# Fitting a helical minibinder to ribosomal silencing factor RsfS

The site on ribosomal silencing factor RsfS posed a problem of mixed chemistry: aromatic and aliphatic side chains, which favor burial, lay among charged groups that need water or a polar partner. A 78-residue minibinder had to accommodate both.

Target sequence: MQERIERIIKILDAKKAEAIEAIDMSGREYIAKCVIIATTMGERHAYSLTDDLKEGLKDEGEQFLGIESSGDWVVIDLGDILIHLMSAQYRAKYNIEEFLSKLKEVKA

Starting binder sequence: SNMTLKERAKKFAKEQGLNEEQYSAVRIAWAIVSLARLLARESGDYRPLRKQLGLLAEDLRPYLSEEQIEELMKVFMQ

Folding the sequences together gives this model.
């Protein structure tokens, strides 16, 4: 899991995605074990990142169960990892920072 | 057991005869709703989820009719 997350983050970072967050969802009642969220400059950038993820992960045993897009918001479903690529405008509209803050709260 | 929300969104799309663009919008909506619903369940506070649903309803208007949006919101609240 950790090496997979690091590989995904490296691909996103190399292509200038910003504010990349990986949230451990293990121990939660959720469909994925990890959620990765990254900020894009817009639709074209999100599609370019998606293409790079497909290319960089194709030989690593990843299964792309779904790639959905609506405007500059893309969701990539790898099964146990969900990747959200969204513009700063969508991130602000849906108050994603508050969601991230709550998701990062860890109870030992 | 947990596949119901994702599969319900897919079933909704088939029942409504949605095209690829409309389906993608619905799939993105479930991704956010599933996260907001988790946080609501953990906190016991459903106000953020209801706010997210209102915002999603507005963003879905270019893709879905008012009737379809109302039906989809029922699906998300199940």
């Amino acid at each position: 899991m950790q090496e997979r997350i690091e590989r995904i983050i490296k691909i996103l970072d190399a292509k200038k995605a910003e504010a990349i967050e990986a949230i451990d969802m293990s121990g939660r009642e959720y469909i994925a074990k990890c959620v990765i969220i990254a900020t894009t400059m817009g639709e074209r950038h999100a599609y370019s990142l998606t293409d790079d993820l497909k290319e960089g992960l194709k030989d690593e045993g990843e299964q792309f169960l779904g790639i959905e897009s609506s405007g500059d918001w893309v969701v990539i479903d790898l099964g146990d990892i969900l990747i959200h690529l969204m513009s700063a405008q969508y991130r602000a509209k849906y108050n994603i920072e508050e969601f991230l803050s709550k998701l990062k709260e860890v109870k030992a | 057991s947990n596949m119901t929300l994702k599969e319900r969104a897919k079933k909704f799309a088939k029942e409504q005869g949605l095209n690829e663009e409309q389906y993608s919008a619905v799939r993105i909506a479930w991704a956010i709703v599933s996260l907001a619903r988790l946080l609501a369940r953990e906190s016991g506070d459903y106000r953020p989820l209801r706010k997210q649903l209102g915002l999603l309803a507005e963003d879905l208007r270019p893709y879905l009719s008012e009737e379809q949006i109302e039906e989809l919101m029922k699906v998300f609240m199940q």

All structures and outcomes were computed rather than measured, with each mutation judged by how a structure predictor scored the interface. Each step modified the baseline, meaning the best design up to that point, and only improvements were carried forward.

## Helix 2 across the target surface

The first step, leucine 39 to tyrosine in binder helix 2, was inferior by the score. The ring kept leucine's contacts with target Phe99, Lys102 and Leu103 and reached Val106, but binder Gln52 left target Phe99, and binder Leu55 lost its backbone hydrogen bond to target Tyr94. The added bulk may have disturbed helix 3.

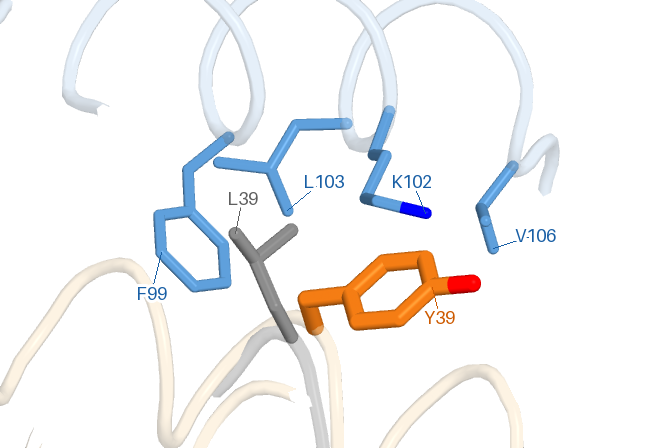
Leucine 39 to tyrosine, with the old side chain in gray, the new in orange, and target Phe99, Lys102, Leu103 and Val106 in blue. The close-ups each come from a single predicted structure, whose polar contacts are dashed; the description keeps to bonds found in a majority of the models.

Isoleucine 28 to threonine was predicted to be harmful. Isoleucine had spanned target strand residues Glu68, Ser69, Ser70, Trp73 and Val75, whereas threonine touched only Ser70. The smaller, more polar side chain probably left too much hydrophobic surface uncovered.

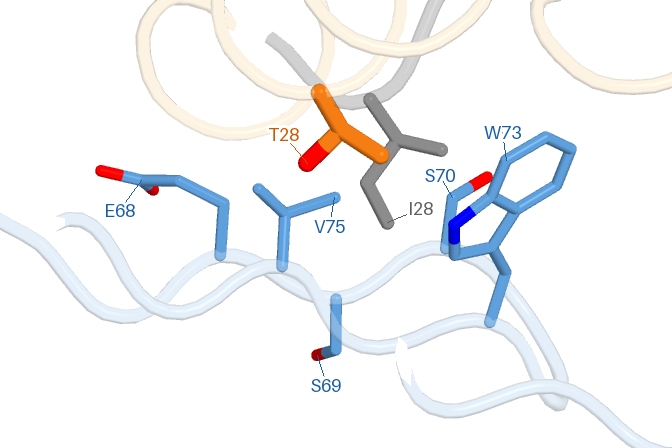
Isoleucine 28 to threonine, with target Glu68, Ser69, Ser70, Trp73 and Val75.

Changing leucine 35 to arginine gave a far inferior score. Leucine had rested against target Tyr30 and Leu103, and the variant could not be placed reliably. A charge was presumably costly to bury in this largely nonpolar patch.

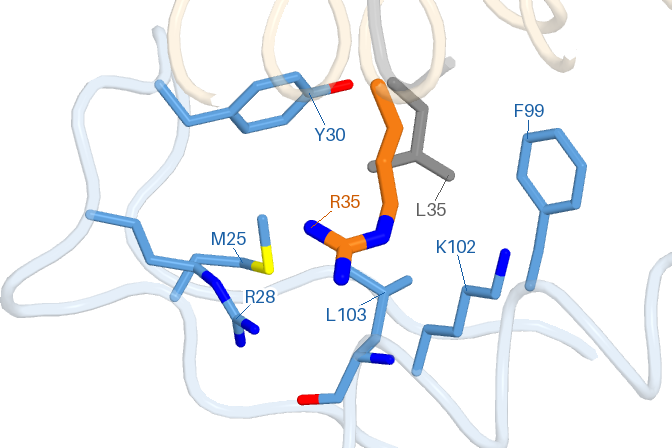
Leucine 35 to arginine, overlaid on the baseline pose near target Tyr30, Phe99 and Leu103.

Leucine 39 to aspartate was predicted to be very harmful. No dependable binding geometry emerged, but a short carboxylate seemed a poor replacement for hydrocarbon against target Phe99 and Leu103, even with Lys102 nearby.

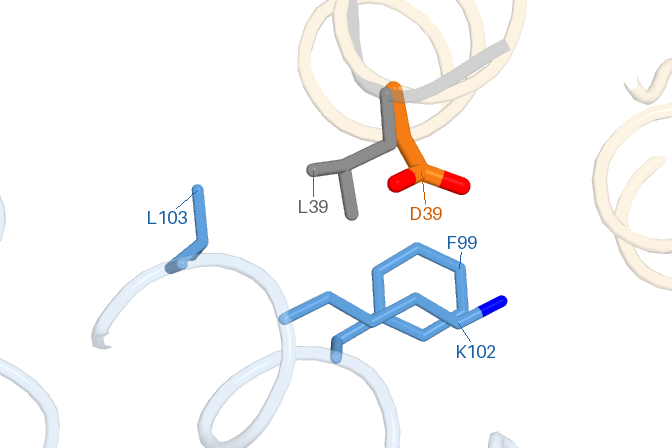
Leucine 39 to aspartate, overlaid on the baseline pose beside target Phe99, Lys102 and Leu103.

## Helix 3 and the adjoining face of helix 2

Leucine 55 to asparagine, in helix 3, was superior by the score and entered the baseline. Asparagine preserved the packing against target Lys93 and Tyr94 and the backbone hydrogen bond to Tyr94, while adding a hydrogen bond to the Lys93 backbone. That bond plausibly contributed, as may a new one from binder Arg41 to the backbone of target Glu29.

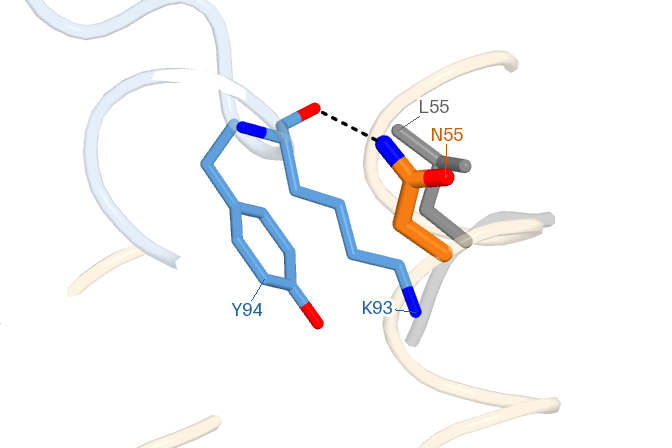
Leucine 55 to asparagine, with target Lys93 and Tyr94.

Leucine 39 to tyrosine, repeated on this baseline, was far inferior by the score. The ring touched target Phe99 and Lys102 but gave up Leu103, and binder Ile32 lost contact with Phe99. Tyrosine apparently fitted poorly among these neighbors.

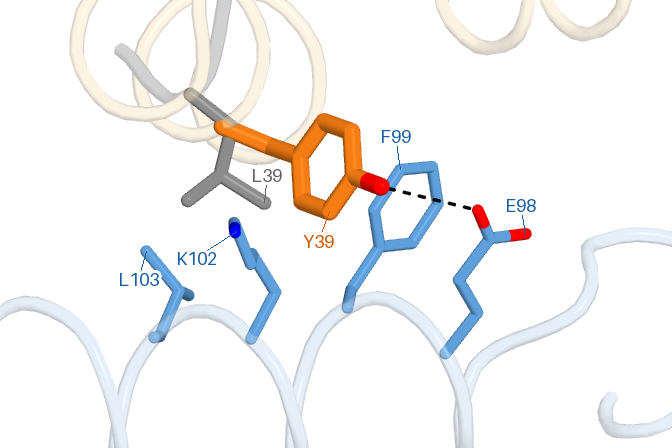
Leucine 39 to tyrosine, with target Glu98, Phe99, Lys102 and Leu103.

The next step combined leucine 35 to phenylalanine, asparagine 55 to isoleucine and aspartate 59 to phenylalanine, and was predicted to be strongly harmful. The modelled complex was too uncertain to interpret. Binder Leu35 had nestled against target Tyr30, Val35 and Phe99, while binder Asp59 had formed a salt bridge with target Lys93 and a hydrogen bond to Tyr94. Crowding at position 35 or the loss of polar groups at 55 and 59 could each have been responsible.

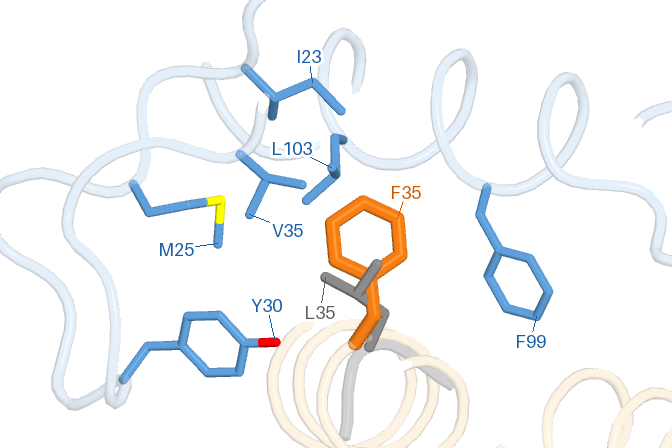
Leucine 35 to phenylalanine, with target Tyr30, Val35, Phe99 and Leu103.

Together, leucine 39 to tyrosine, glutamine 52 to phenylalanine and asparagine 55 to proline were predicted to be helpful, and all were retained. Tyr39 contacted target Phe99, Lys102, Leu103 and Val106. Phe52 gave up glutamine's hydrogen bond to the target backbone but laid a ring against target Tyr94 and Phe99. Pro55 likewise lost asparagine's side-chain bond while still packing against target Lys93 and Tyr94. Broader nonpolar burial may have outweighed those losses, although no single mutation could be credited.

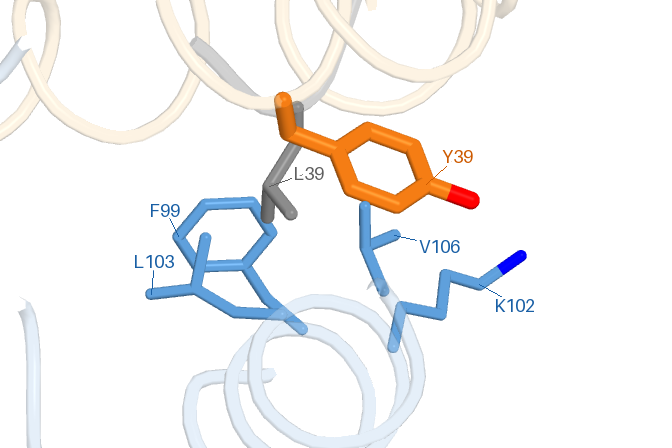
Leucine 39 to tyrosine, with target Phe99, Lys102, Leu103 and Val106.

Arginine 50 to glutamate was predicted to be harmless but offered no clear gain, so the baseline stood. Neither side chain at this helix 3 position engaged the target consistently, which probably explained the tolerance of a reversed charge.

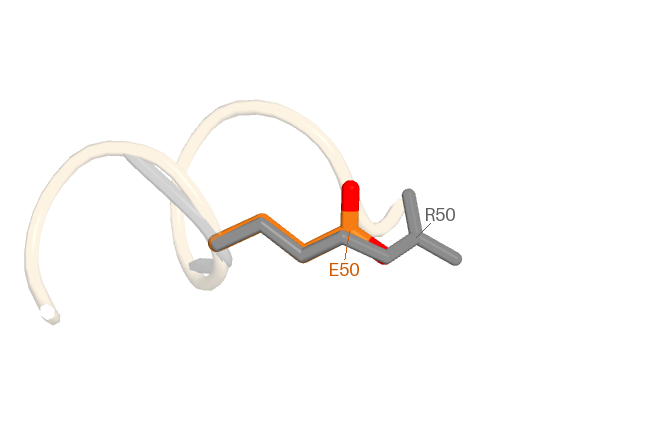
Arginine 50 to glutamate, with no target residue near enough to be drawn.

## The strand-facing surface and the interface margins

A step comprising tyrosine 23 to histidine, serine 24 to arginine and isoleucine 28 to glutamine, all in helix 2, was inferior by the score. Position 23 had no persistent contact before or after, and Arg24 exchanged a hydrogen bond to target Glu68 for one to the Ser69 backbone. Gln28 bonded to the backbones of target Glu68 and Trp73 but withdrew from Ser70 and Val75. Reduced packing there would agree with the threonine result, though the mutations were not separated.

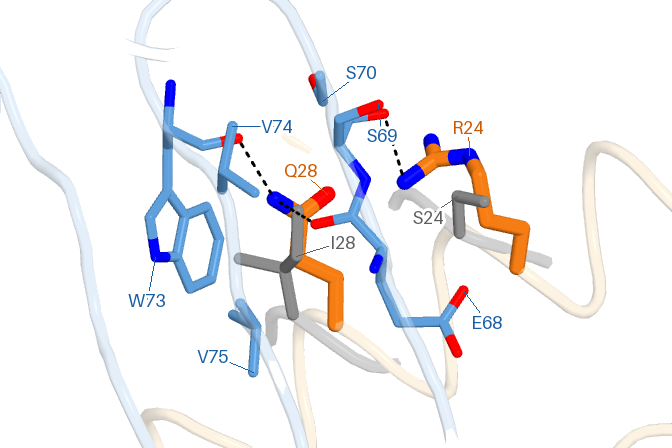
Isoleucine 28 to glutamine and serine 24 to arginine, with target Glu68, Ser69, Ser70, Trp73 and Val75.

By the score, proline 55 to glycine was far inferior. The backbone hydrogen bond to target Tyr94 survived, but the packing against Lys93 and Tyr94, shared by leucine, asparagine and proline, disappeared. The position appeared to need a side chain, and glycine's flexibility may also have loosened helix 3.

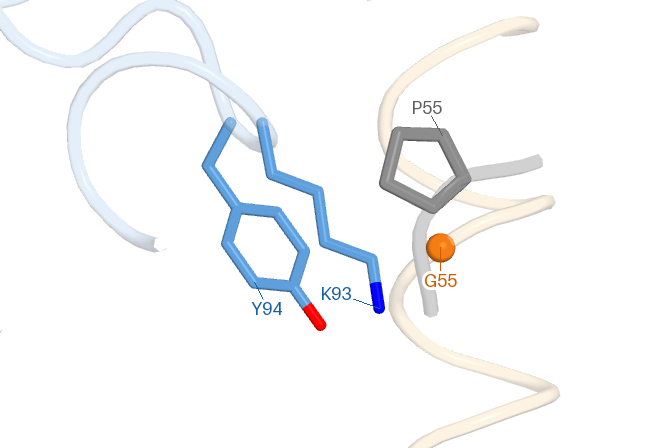
Proline 55 to glycine, with target Lys93 and Tyr94.

Isoleucine 32 to tyrosine, midway along helix 2, was predicted to be very harmful. Tyrosine stayed against target Trp73 and hydrogen-bonded to its backbone, trading contact with His84 for Val75. Binder Tyr39 and Glu42 both left target Val106, suggesting that the larger ring displaced the helix.

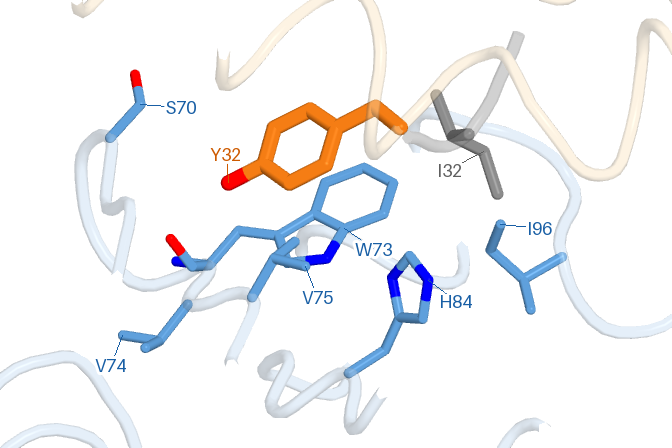
Isoleucine 32 to tyrosine, with target Trp73, Val75, His84 and Ile96.

Mutating alanine 31 to threonine produced an inferior score. Threonine still touched target Val75 and gained a backbone hydrogen bond to target Tyr30, but binder Ile32 separated from target His84, and binder Leu5 from target Ile31. There may have been little room for a branched side chain.

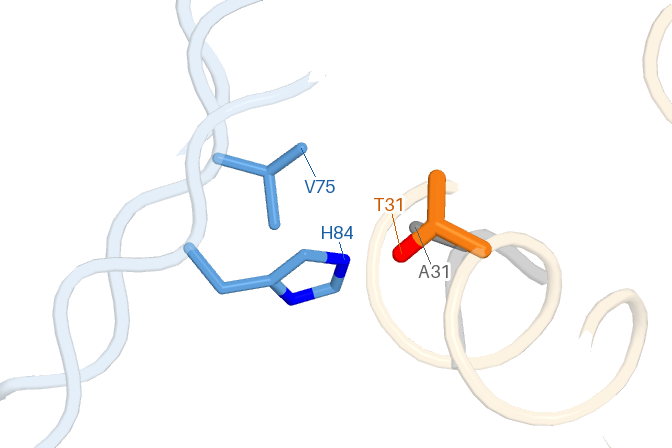
Alanine 31 to threonine, with target Val75 and His84.

Arginine 27 to methionine, in helix 2, was predicted to be helpful and was carried forward. Methionine kept the packing against target Glu68 while surrendering salt bridges to Glu68 and Asp77. Binder Lys6 took over the pairing with Asp77 and touched target Ile31, and binder Tyr23 settled against Glu68. Arginine's charge was perhaps dispensable because other residues could attend to those acids.

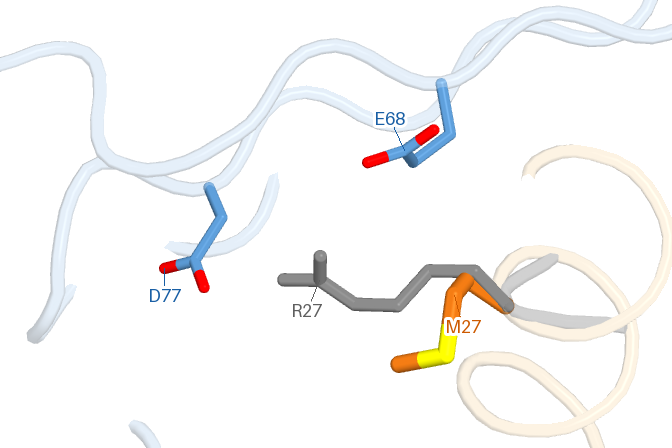
Arginine 27 to methionine, with target Glu68 and Asp77.

Isoleucine 28 to valine left the score essentially unchanged and was not adopted. Valine reached the same target residues, including Trp73 and Val75. Since the similarly sized threonine had been inferior, nonpolar character seemed to matter more than length.

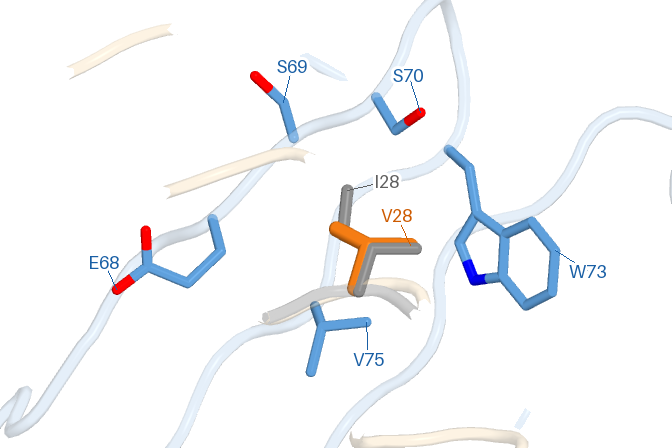
Isoleucine 28 to valine, with target Glu68, Ser69, Ser70, Trp73 and Val75.

Aspartate 45 to asparagine, in the loop between helices 2 and 3, was inferior by the score. Neither residue made lasting contact with the target. Packing shifted elsewhere, with binder Ile32 leaving target Ile96, but the contacts offered no clear explanation.

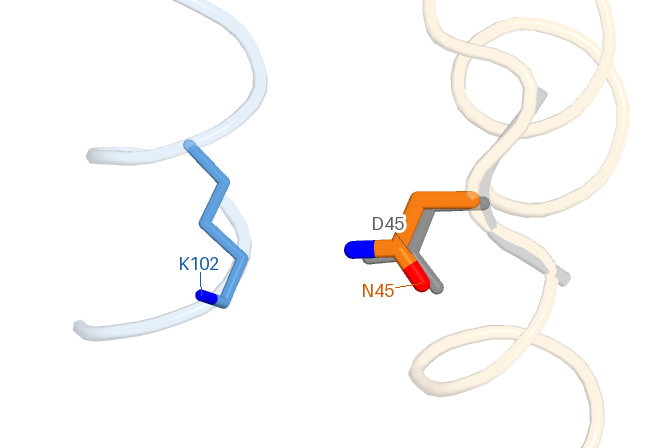
Aspartate 45 to asparagine, with target Lys102.

## The interface as a whole

The best design carried arginine 27 to methionine, leucine 39 to tyrosine, glutamine 52 to phenylalanine and leucine 55 to proline. It was far superior to the start by the score, and its interface was predicted with confidence.

Final binder sequence: SNMTLKERAKKFAKEQGLNEEQYSAVMIAWAIVSLARLYARESGDYRPLRKFLGPLAEDLRPYLSEEQIEELMKVFMQ

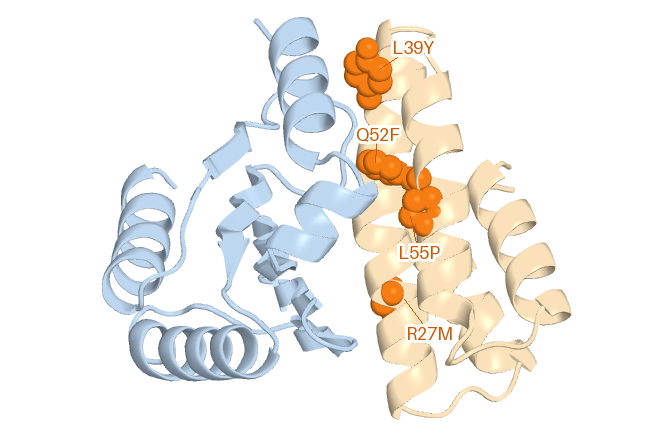
The final complex, with the target in pale blue, the binder in pale orange and side chains that differ from the start as orange spheres.

The predictions favored a nonpolar face on binder helix 2. Over target Trp73 and Val75, this meant isoleucine or valine at position 28, a small alanine at 31 and isoleucine at 32. Leucine suited position 35 between target Tyr30 and Phe99, and methionine was preferred to arginine at 27. Position 39 called for hydrophobic packing on target Phe99 and Leu103, with tyrosine favored only alongside binder Phe52 and Pro55, which covered target Tyr94. Around this core, the best model paired binder Lys6, Arg41 and Glu42 with target Asp77, Glu29 and Arg28, respectively, and binder Glu58 and Asp59 with target Lys93.

The predictions disfavored arginine at binder position 35, aspartate at 39, polarity at 28, extra bulk at 31 or 32, glycine at 55 and asparagine at 45. Added hydrogen bonds generally did not compensate for disrupted packing.